# Designing a minibinder against a yeast RNA recognition motif protein

The target is an RNA recognition motif domain-containing protein from Saccharomycetaceae, possibly just one domain of it.

Target sequence: MSSKVIGSVLNRLKGGKVVGTKLEPSVRATNGATALKYRSYNASLEIEDFQSILPEKTFAVSSGTKEPVGFELIKSRDPRFFQFKDYYVLLFKDEKLLKEYYQATQLARIHKVRVKFTPLPSGQRSEHVYSHYVENLEAAFESSRMYTEQYKKKRPFDQETFDLAQLQQRVRPIEERSALVWNLPPEMRSHNLMDRFWFYDIKHCFKLYWDDSIGKTLYYVAFNDRNDCMKFKRNFHGVYFDDDPKWKLLVETLH

The 65-residue starting binder: MKMTFKEALALVEDGEFTEEVVQAAVSLFRNGEITEDQVEEILDASISEDSFRLKQQLRFEVFHQ

Predicted complex (target, then binder):
């Protein structure tokens, strides 16, 4: 029995707890929010991972329903260098849907890691940054010159025309054929790299970043075939270039 | 003497993402004056700059400590 007050007041059938005293801090943190940020080193999470943690929740029995949980997912990548930023953003249509999801998932785990969502007032900045990422990656897939011209443009963001599903569909085939390669020797040029890796169907490649003072080089590599992109990562991630321990290759595929 | 969040953001938006901005952002964050999301806002504002090393430094100081 709860006692004193609780027990029975609005005993929502949970044993007499006072509503609000345990929930107020976390519920107040979501006031006015329409986005949730989720930090994770796991770059392979998909929207299904965030949907599956709802307790006993099932999709509507109708197979025609396409809105099972009412949010969209952004995997946050740097719009200039394309690396994963170690977080995702869940975009909700309104504050009510966000609060329902936040409350329902407070004790949830994704791949055995307890979730910790950080409410954001809106997803507008994430939407803007993602639009830049898509445009810059499309340009990079075309050529190094188009990439350089594209990322330097100042672009106003029009949230009214933002369509995440359209942008994701547009960029997906490019992501599947794109990889980032760290730690190639700085003297390597794009044609040397293509000659060295001739067995892979590389469309083109170019340096995104290099710093001679610390010896760091980052290459963007575009493939004509997604399978070659995956094989390249499998065969060269963690491998020393020319058996030189100074040049341990790190490969991140964008898919 | 002390750089504010608004000043740091304005500098980055004008293309001046420097060591001074990084150190100011780290200081503001460690003092509890700005949030993790405000640090990300500074990082996001630097889209047009050749600033990879400074972005990585700021991310390391804030998110990995």
């Amino acid at each position: 029995m709860s006692s004193k007050v609780i027990g029975s007041v609005l005993n929502r059938l949970k044993g007499g707890k006072v509503v609000g005293t345990k929930l107020e801090p976390s519920v107040r943190a979501t006031n006015g929010a329409t986005a949730l940020k989720y930090r994770s080193y796991n770059a392979s999470l998909e929207i299904e991972d965030f949907q599956s943690i709802l307790p006993e929740k099932t999709f509507a029995v109708s197979s025609g329903t396409k809105e099972p949980v009412g949010f969209e997912l952004i995997k946050s990548r740097d719009p200039r260098f394309f690396q994963f930023k170690d977080y995702y953003v869940l975009l909700f249509k309104d504050e009510k849907l966000l609060k329902e999801y936040y409350q329902a998932t407070q004790l949830a785990r994704i791949h055995k890691v307890r979730v910790k969502f950080t409410p954001l007032p809106s997803g507008q900045r994430s939407e803007h940054v993602y639009s830049h990422y898509v445009e810059n990656l499309e340009a990079a897939f075309e050529s190094s010159r188009m990439y350089t011209e594209q990322y330097k443009k100042k672009r106003p963001f029009d949230q009214e025309t933002f369509d995440l599903a359209q942008l994701q569909q547009r960029v997906r085939p490019i992501e599947e054929r794109s990889a980032l390669v760290w730690n190639l020797p700085p003297e390597m040029r794009s044609h040397n790299l293509m000659d060295r890796f001739w067995f892979y169907d590389i469309k083109h490649c170019f340096k995104l970043y290099w710093d001679d003072s610390i010896g760091k080089t980052l290459y963007y590599v575009a493939f004509n075939d997604r399978n070659d992109c995956m094989k390249f990562k499998r065969n060269f991630h963690g491998v020393y270039f020319d058996d030189d321990p100074k040049w341990k290759l790190l490969v991140e595929t964008l898919h | 003497m002390k750089m504010t969040f608004k000043e740091a953001l304005a500098l980055v938006e004008d293309g001046e993402f420097t060591e001074e901005v990084v150190q100011a952002a780290v200081s503001l964050f460690r003092n509890g004056e700005i949030t993790e999301d405000q640090v990300e806002e500074i990082l996001d504002a630097s889209i047009s700059e050749d600033s990879f090393r400074l972005k990585q430094q700021l991310r390391f100081e804030v998110f990995h400590q």

The site on the target spans strand residues such as K37, R39 and W182, a loop running from D78 to D86, and helix residues including R125 and H132. All structures and binding outcomes here are computed predictions, not laboratory measurements. Each trial mutates the binder and is compared with the incumbent, the best design so far.

1. What does D37I, in helix 3, do to the starting design? It is predicted to impair binding greatly. The aspartate forms salt bridges with target K37 and R125 and rests against L120, whereas the isoleucine variant cannot be placed reliably. A hydrocarbon side chain probably leaves those two positive charges without a partner.

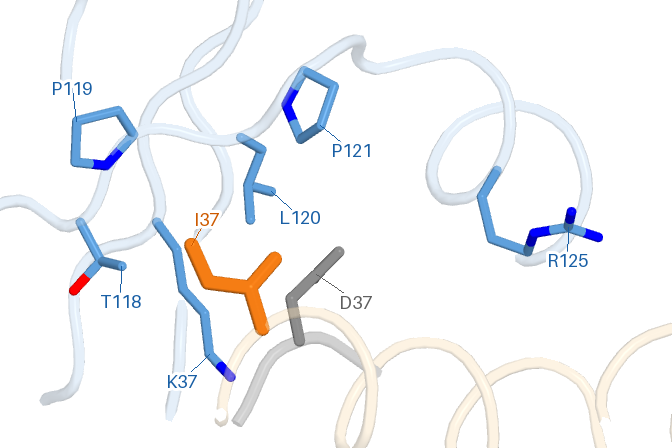
D37I near target K37, L120 and R125, with the old side chain gray, the new one orange and target residues blue. Here and below, any dashes link polar atoms that lie close in one sampled model; some don't hold up in repeat predictions, and the text doesn't count them.

2. How does the loop mutation I47M fare? It is predicted to improve binding and becomes the incumbent. Isoleucine only grazes target R80 and Y151, while methionine settles against P79 and H132. Its longer, flexible chain may fit that surface more easily. Binder R59 also loses a like-charge approach to target R39.

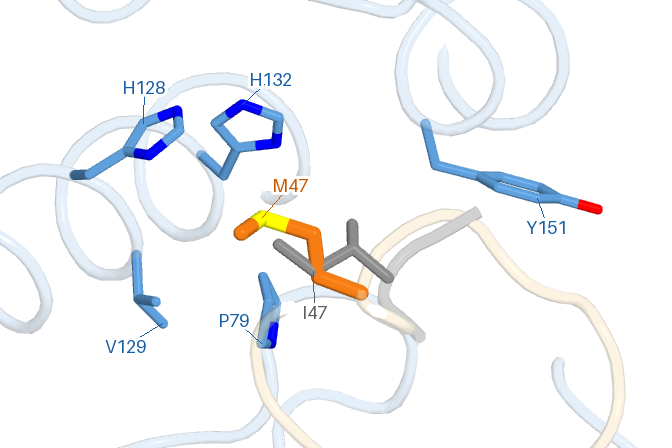
I47M with target P79, H132 and Y151.

3. What follows from shortening a helix 3 acid with E40D? The variant is superior by the score and is carried forward. Glutamate pairs with target R39 and lies against Y87. Aspartate keeps both contacts and adds a salt bridge to target K37, suggesting that the shorter chain positions its charge to serve both basic residues.

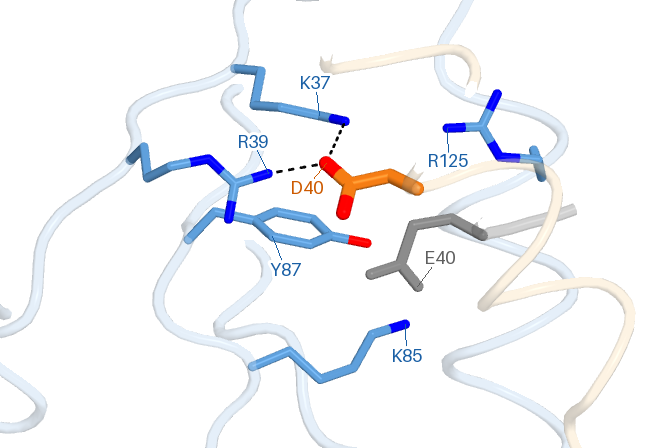
E40D with target K37, R39 and Y87.

4. What about E36R, also in helix 3? A much weaker binder is expected. The glutamate only brushes target R39, and the arginine finds no lasting contact. Binder F63 also loses a backbone hydrogen bond to target Y41. Reversing the charge beside a basic patch is plausibly repulsive.

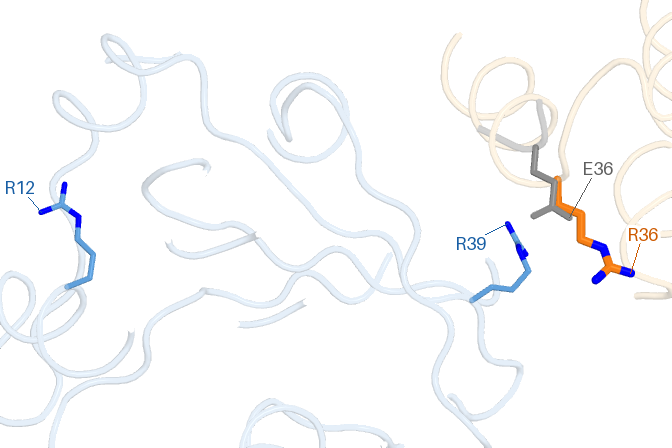
E36R with target R12 and R39.

5. How does D40Y compare with the incumbent? It is far inferior by the score, with no dependable docking arrangement. Tyrosine cannot reproduce the aspartate's salt bridges to target K37 and R39, and its ring may crowd the site.

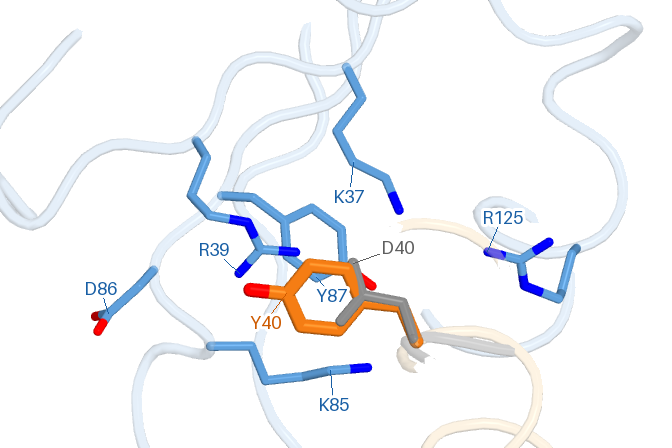
D40Y laid onto the earlier design's pose, with target K37, R39 and Y87.

6. What is the effect of F63Y in helix 4? It is predicted to impair binding. Phenylalanine lies against target R39 and makes a backbone hydrogen bond to target Y41. Tyrosine keeps the packing and hydrogen-bonds to R39, but the Y41 bond disappears. That loss may matter, though gains elsewhere leave the contacts an incomplete explanation.

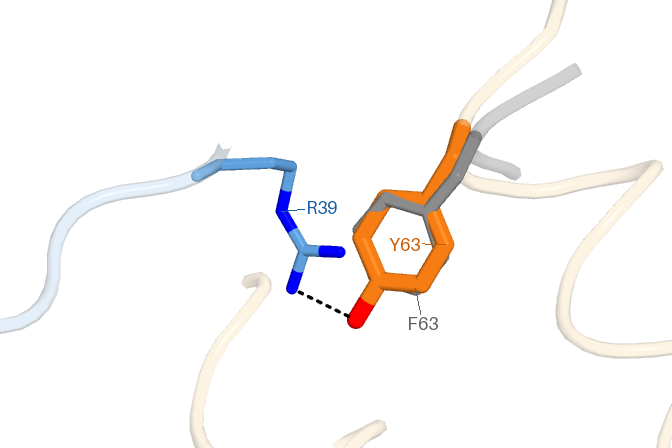
F63Y with target R39.

7. What happens with K55I/H64Y/Q65N, in helix 4 and the tail? Predicted binding falls sharply, and no reliable pose emerges. In the incumbent, K55 pairs with target D78 and leans on F81, H64 skims target Y41, and Q65 hydrogen-bonds to target D86. Losing the lysine's charge is a plausible cause, but the three mutations cannot be separated.

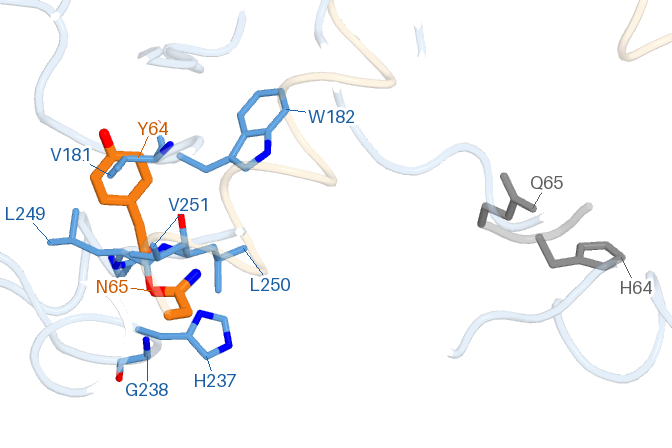
H64Y/Q65N laid onto the earlier design's pose, with target W182, H237 and K248.

8. Where does G32A/E33D/F63M leave the design? It is expected to be a far weaker binder, and its placement is uncertain. Binder loop residues G32 and E33 have no persistent target contacts, while F63 engages target R39 and Y41. Either removing the ring or disturbing the loop could be responsible.

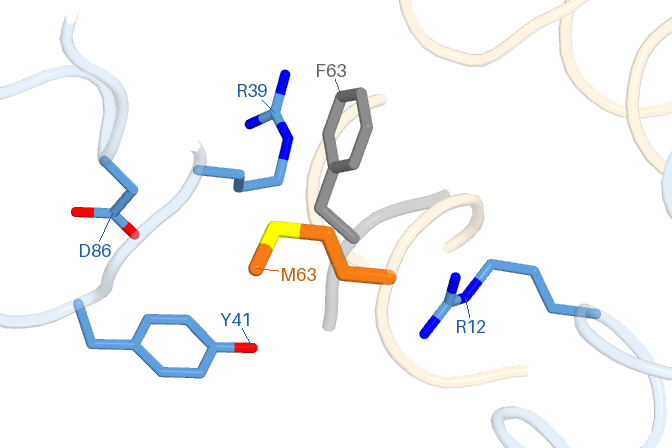
F63M laid onto the earlier design's pose, with target R39, Y41 and D86.

9. How does E36Q, which swaps an acid for its amide, perform? By the score it is greatly inferior. Glutamine grazes target R39 just as glutamate does, but the binder shifts, and its D37 loses hold of target R125 and L120. Together with E36R, this suggests that negative charge here matters even with little direct contact.

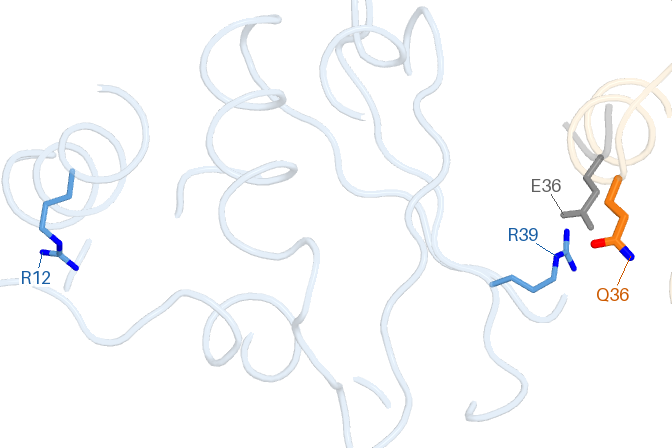
E36Q with target R12 and R39.

10. What does K55Y do on its own? It is predicted to impair binding severely. Tyrosine hydrogen-bonds to target D78 and rests against it, but the lysine's salt bridge and its contact with F81 are gone. A neutral hydrogen bond appears to be a poor substitute for the ion pair.

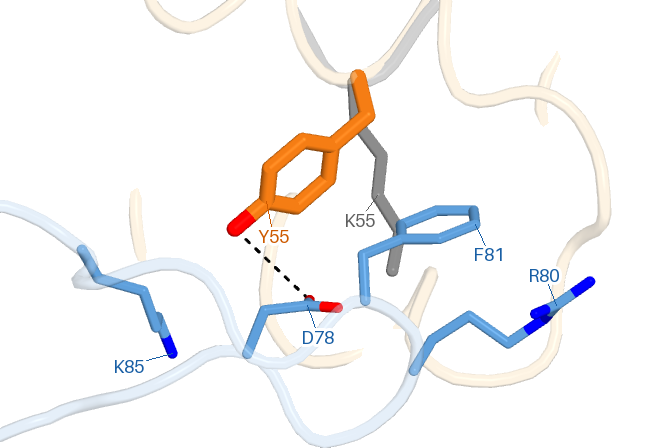
K55Y with target D78 and F81.

11. And the small, polar replacement D37S? The prediction is for a much weaker binder. Serine barely reaches target K37, T118 and L120, so both of the aspartate's salt bridges vanish. Binder D44 also loses its bridge to target R125. Since isoleucine fares badly too, the charge seems to be what this position needs.

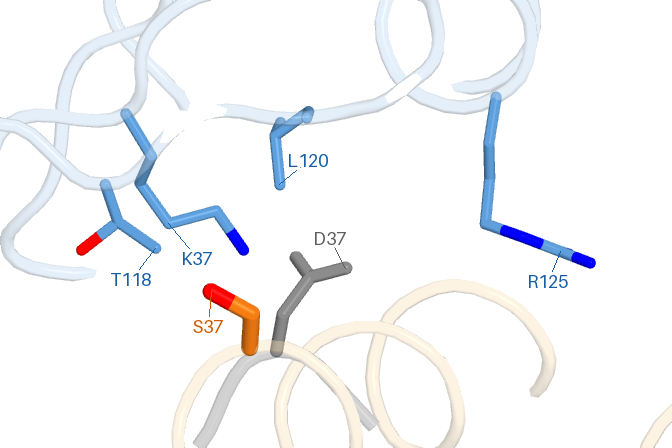
D37S with target K37, L120 and R125.

12. What comes of A24S/E49T/F52Y? The trio is predicted to improve binding and becomes the incumbent. In helix 4, Y52 keeps the phenylalanine's packing against target F81 and Y209 and now hydrogen-bonds to W182, a good match for a partly polar aromatic surface. Loop residue T49 makes a backbone hydrogen bond to target R80, as E49 does in the starting design, and position 24 in helix 2 stays off the interface. No single mutation can be credited.

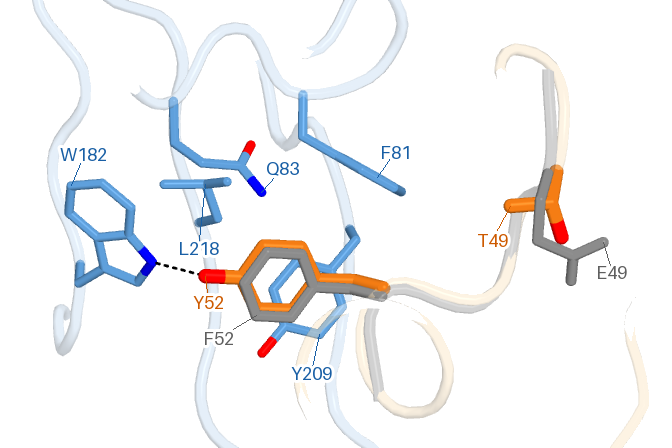
F52Y/E49T with target F81, W182 and Y209.

13. How does M47T/Y52F/F60D measure up? It is inferior by the score. Threonine gives up the methionine's packing on target P79 and H132, and F52 still touches target W182 but cannot hydrogen-bond to it. Position 60 has no stable target contact either way. Both losses could contribute, as could lapsed hydrogen bonds to target R80 and Q83.

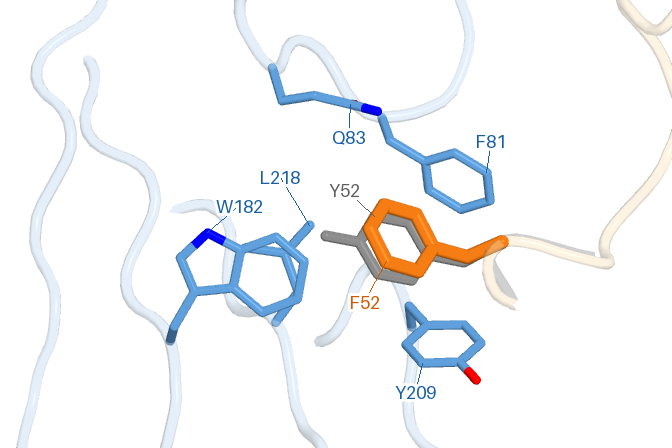
Y52F with target F81, W182 and Y209.

14. What about three loop mutations, M47Q/D50Y/H64F? A large drop in binding is predicted. Q47 trades packing on target P79 and H132 for a backbone hydrogen bond to R80. Y50 forfeits the aspartate's salt bridge to target R80 and hydrogen bond to Y151. F64 still lies on target Y41 but lacks the histidine's hydrogen bond. The binder also shifts, and the cost may be shared among these changes.

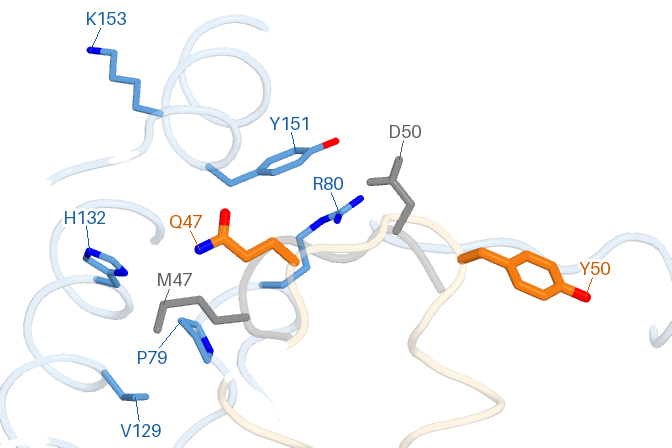
M47Q/D50Y with target P79, R80, H132 and Y151.

15. What if D40E/M47I/Y52F restores three starting residues? The result is expected to bind much more weakly. E40 keeps the salt bridge to target R39 and gains a hydrogen bond to Y87, but loses K37. F52 loses the hydrogen bond to target W182. I47 does pack on target P79 and H132 this time, so that contact alone cannot explain methionine's earlier advantage.

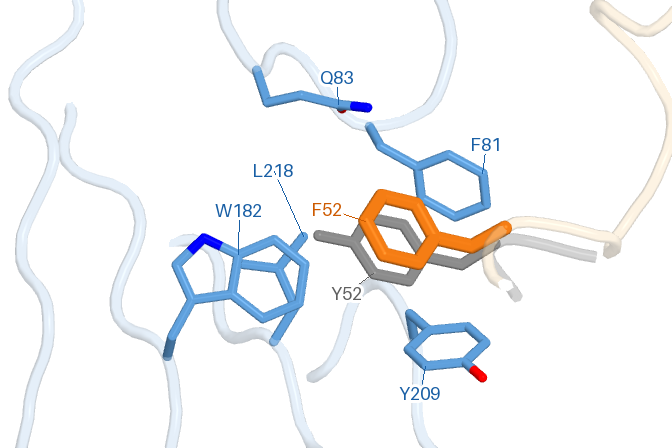
Y52F with target F81, W182 and Y209.

16. How does D40G/S51D/K55L turn out? It scores as far inferior, and the model finds no trustworthy pose. The mutations remove the charges that pair with target K37, R39 and D78, while loop residue S51 had only grazed target F81. The lost ion pairs are likely causes, though none is isolated here.

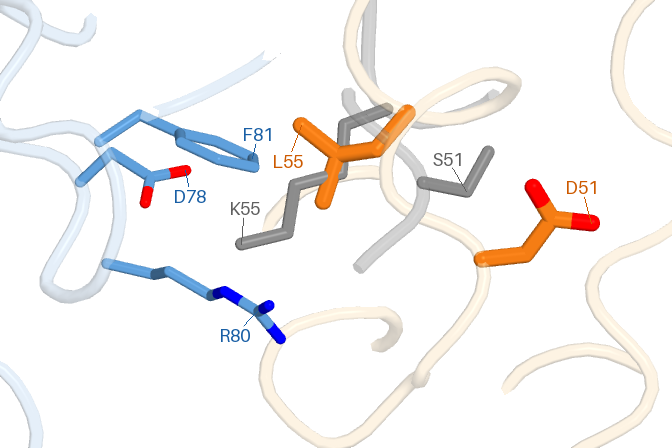
K55L/S51D with target D78, R80 and F81.

17. What does F63Q bring? It is predicted to impair binding greatly. Glutamine keeps the backbone hydrogen bond to target Y41 and adds contacts with Y41 and D86, but no longer lies against R39. An aromatic face on that arginine may be worth more than the new contacts, although F63Y shows that a ring alone is not enough.

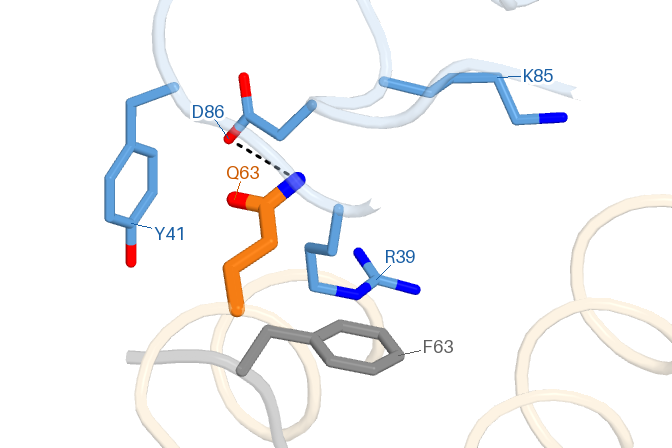
F63Q with target R39, Y41 and D86.

18. What is the effect of E41H in helix 3? Predicted binding is essentially unchanged, and the incumbent stays. Both side chains rest against target R125 without forming a salt bridge, which may be why this charge is dispensable.

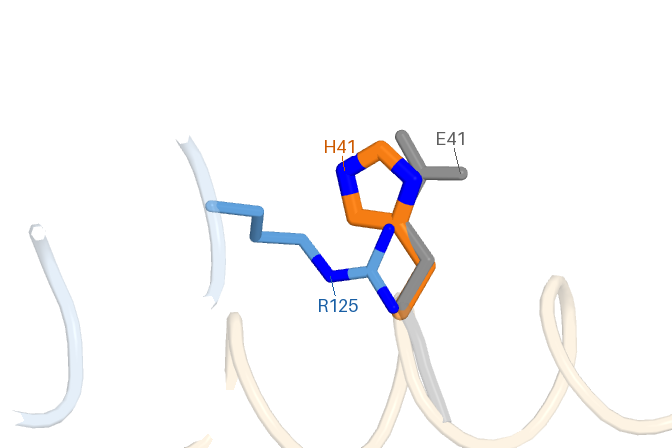
E41H with target R125.

The best design comes from trial 12 and carries A24S/E40D/I47M/E49T/F52Y. It is far superior to the start by the score, and its interface is predicted with confidence.

Final sequence: MKMTFKEALALVEDGEFTEEVVQSAVSLFRNGEITEDQVDEILDASMSTDSYRLKQQLRFEVFHQ

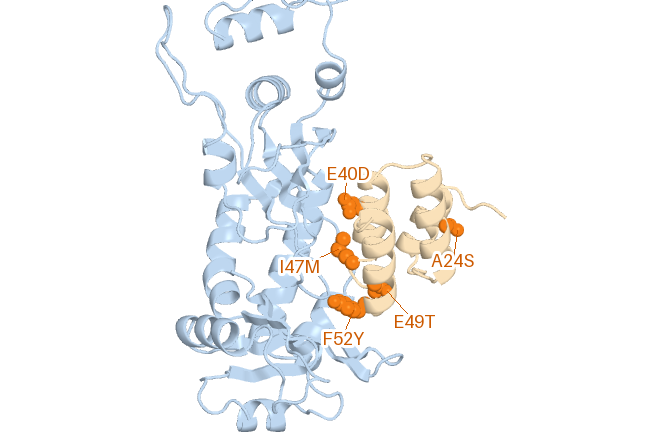
The final complex, with the target pale blue, the binder pale orange and side chains that differ from the start as orange spheres.

The predictions favor an acidic face on binder helix 3, with E36, D37 and D40 meeting target K37, R39 and R125. Aspartate outperforms glutamate at position 40, while position 41 tolerates histidine. Binder D44 adds salt bridges to target K85 and R125, though it is never varied. In the following loop, methionine is preferred at 47, against target P79 and H132, and D50 pairs with target R80.

On helix 4, the predictions favor lysine at 55 for target D78 and phenylalanine at 63 against target R39. Tyrosine at 52 suits the target's F81, W182 and Y209, but like D50 it is tested only alongside other mutations. The changes to avoid are removing the negative charge at binder position 36, 37 or 40, and trading K55's ion pair or F63's packing for a new hydrogen bond.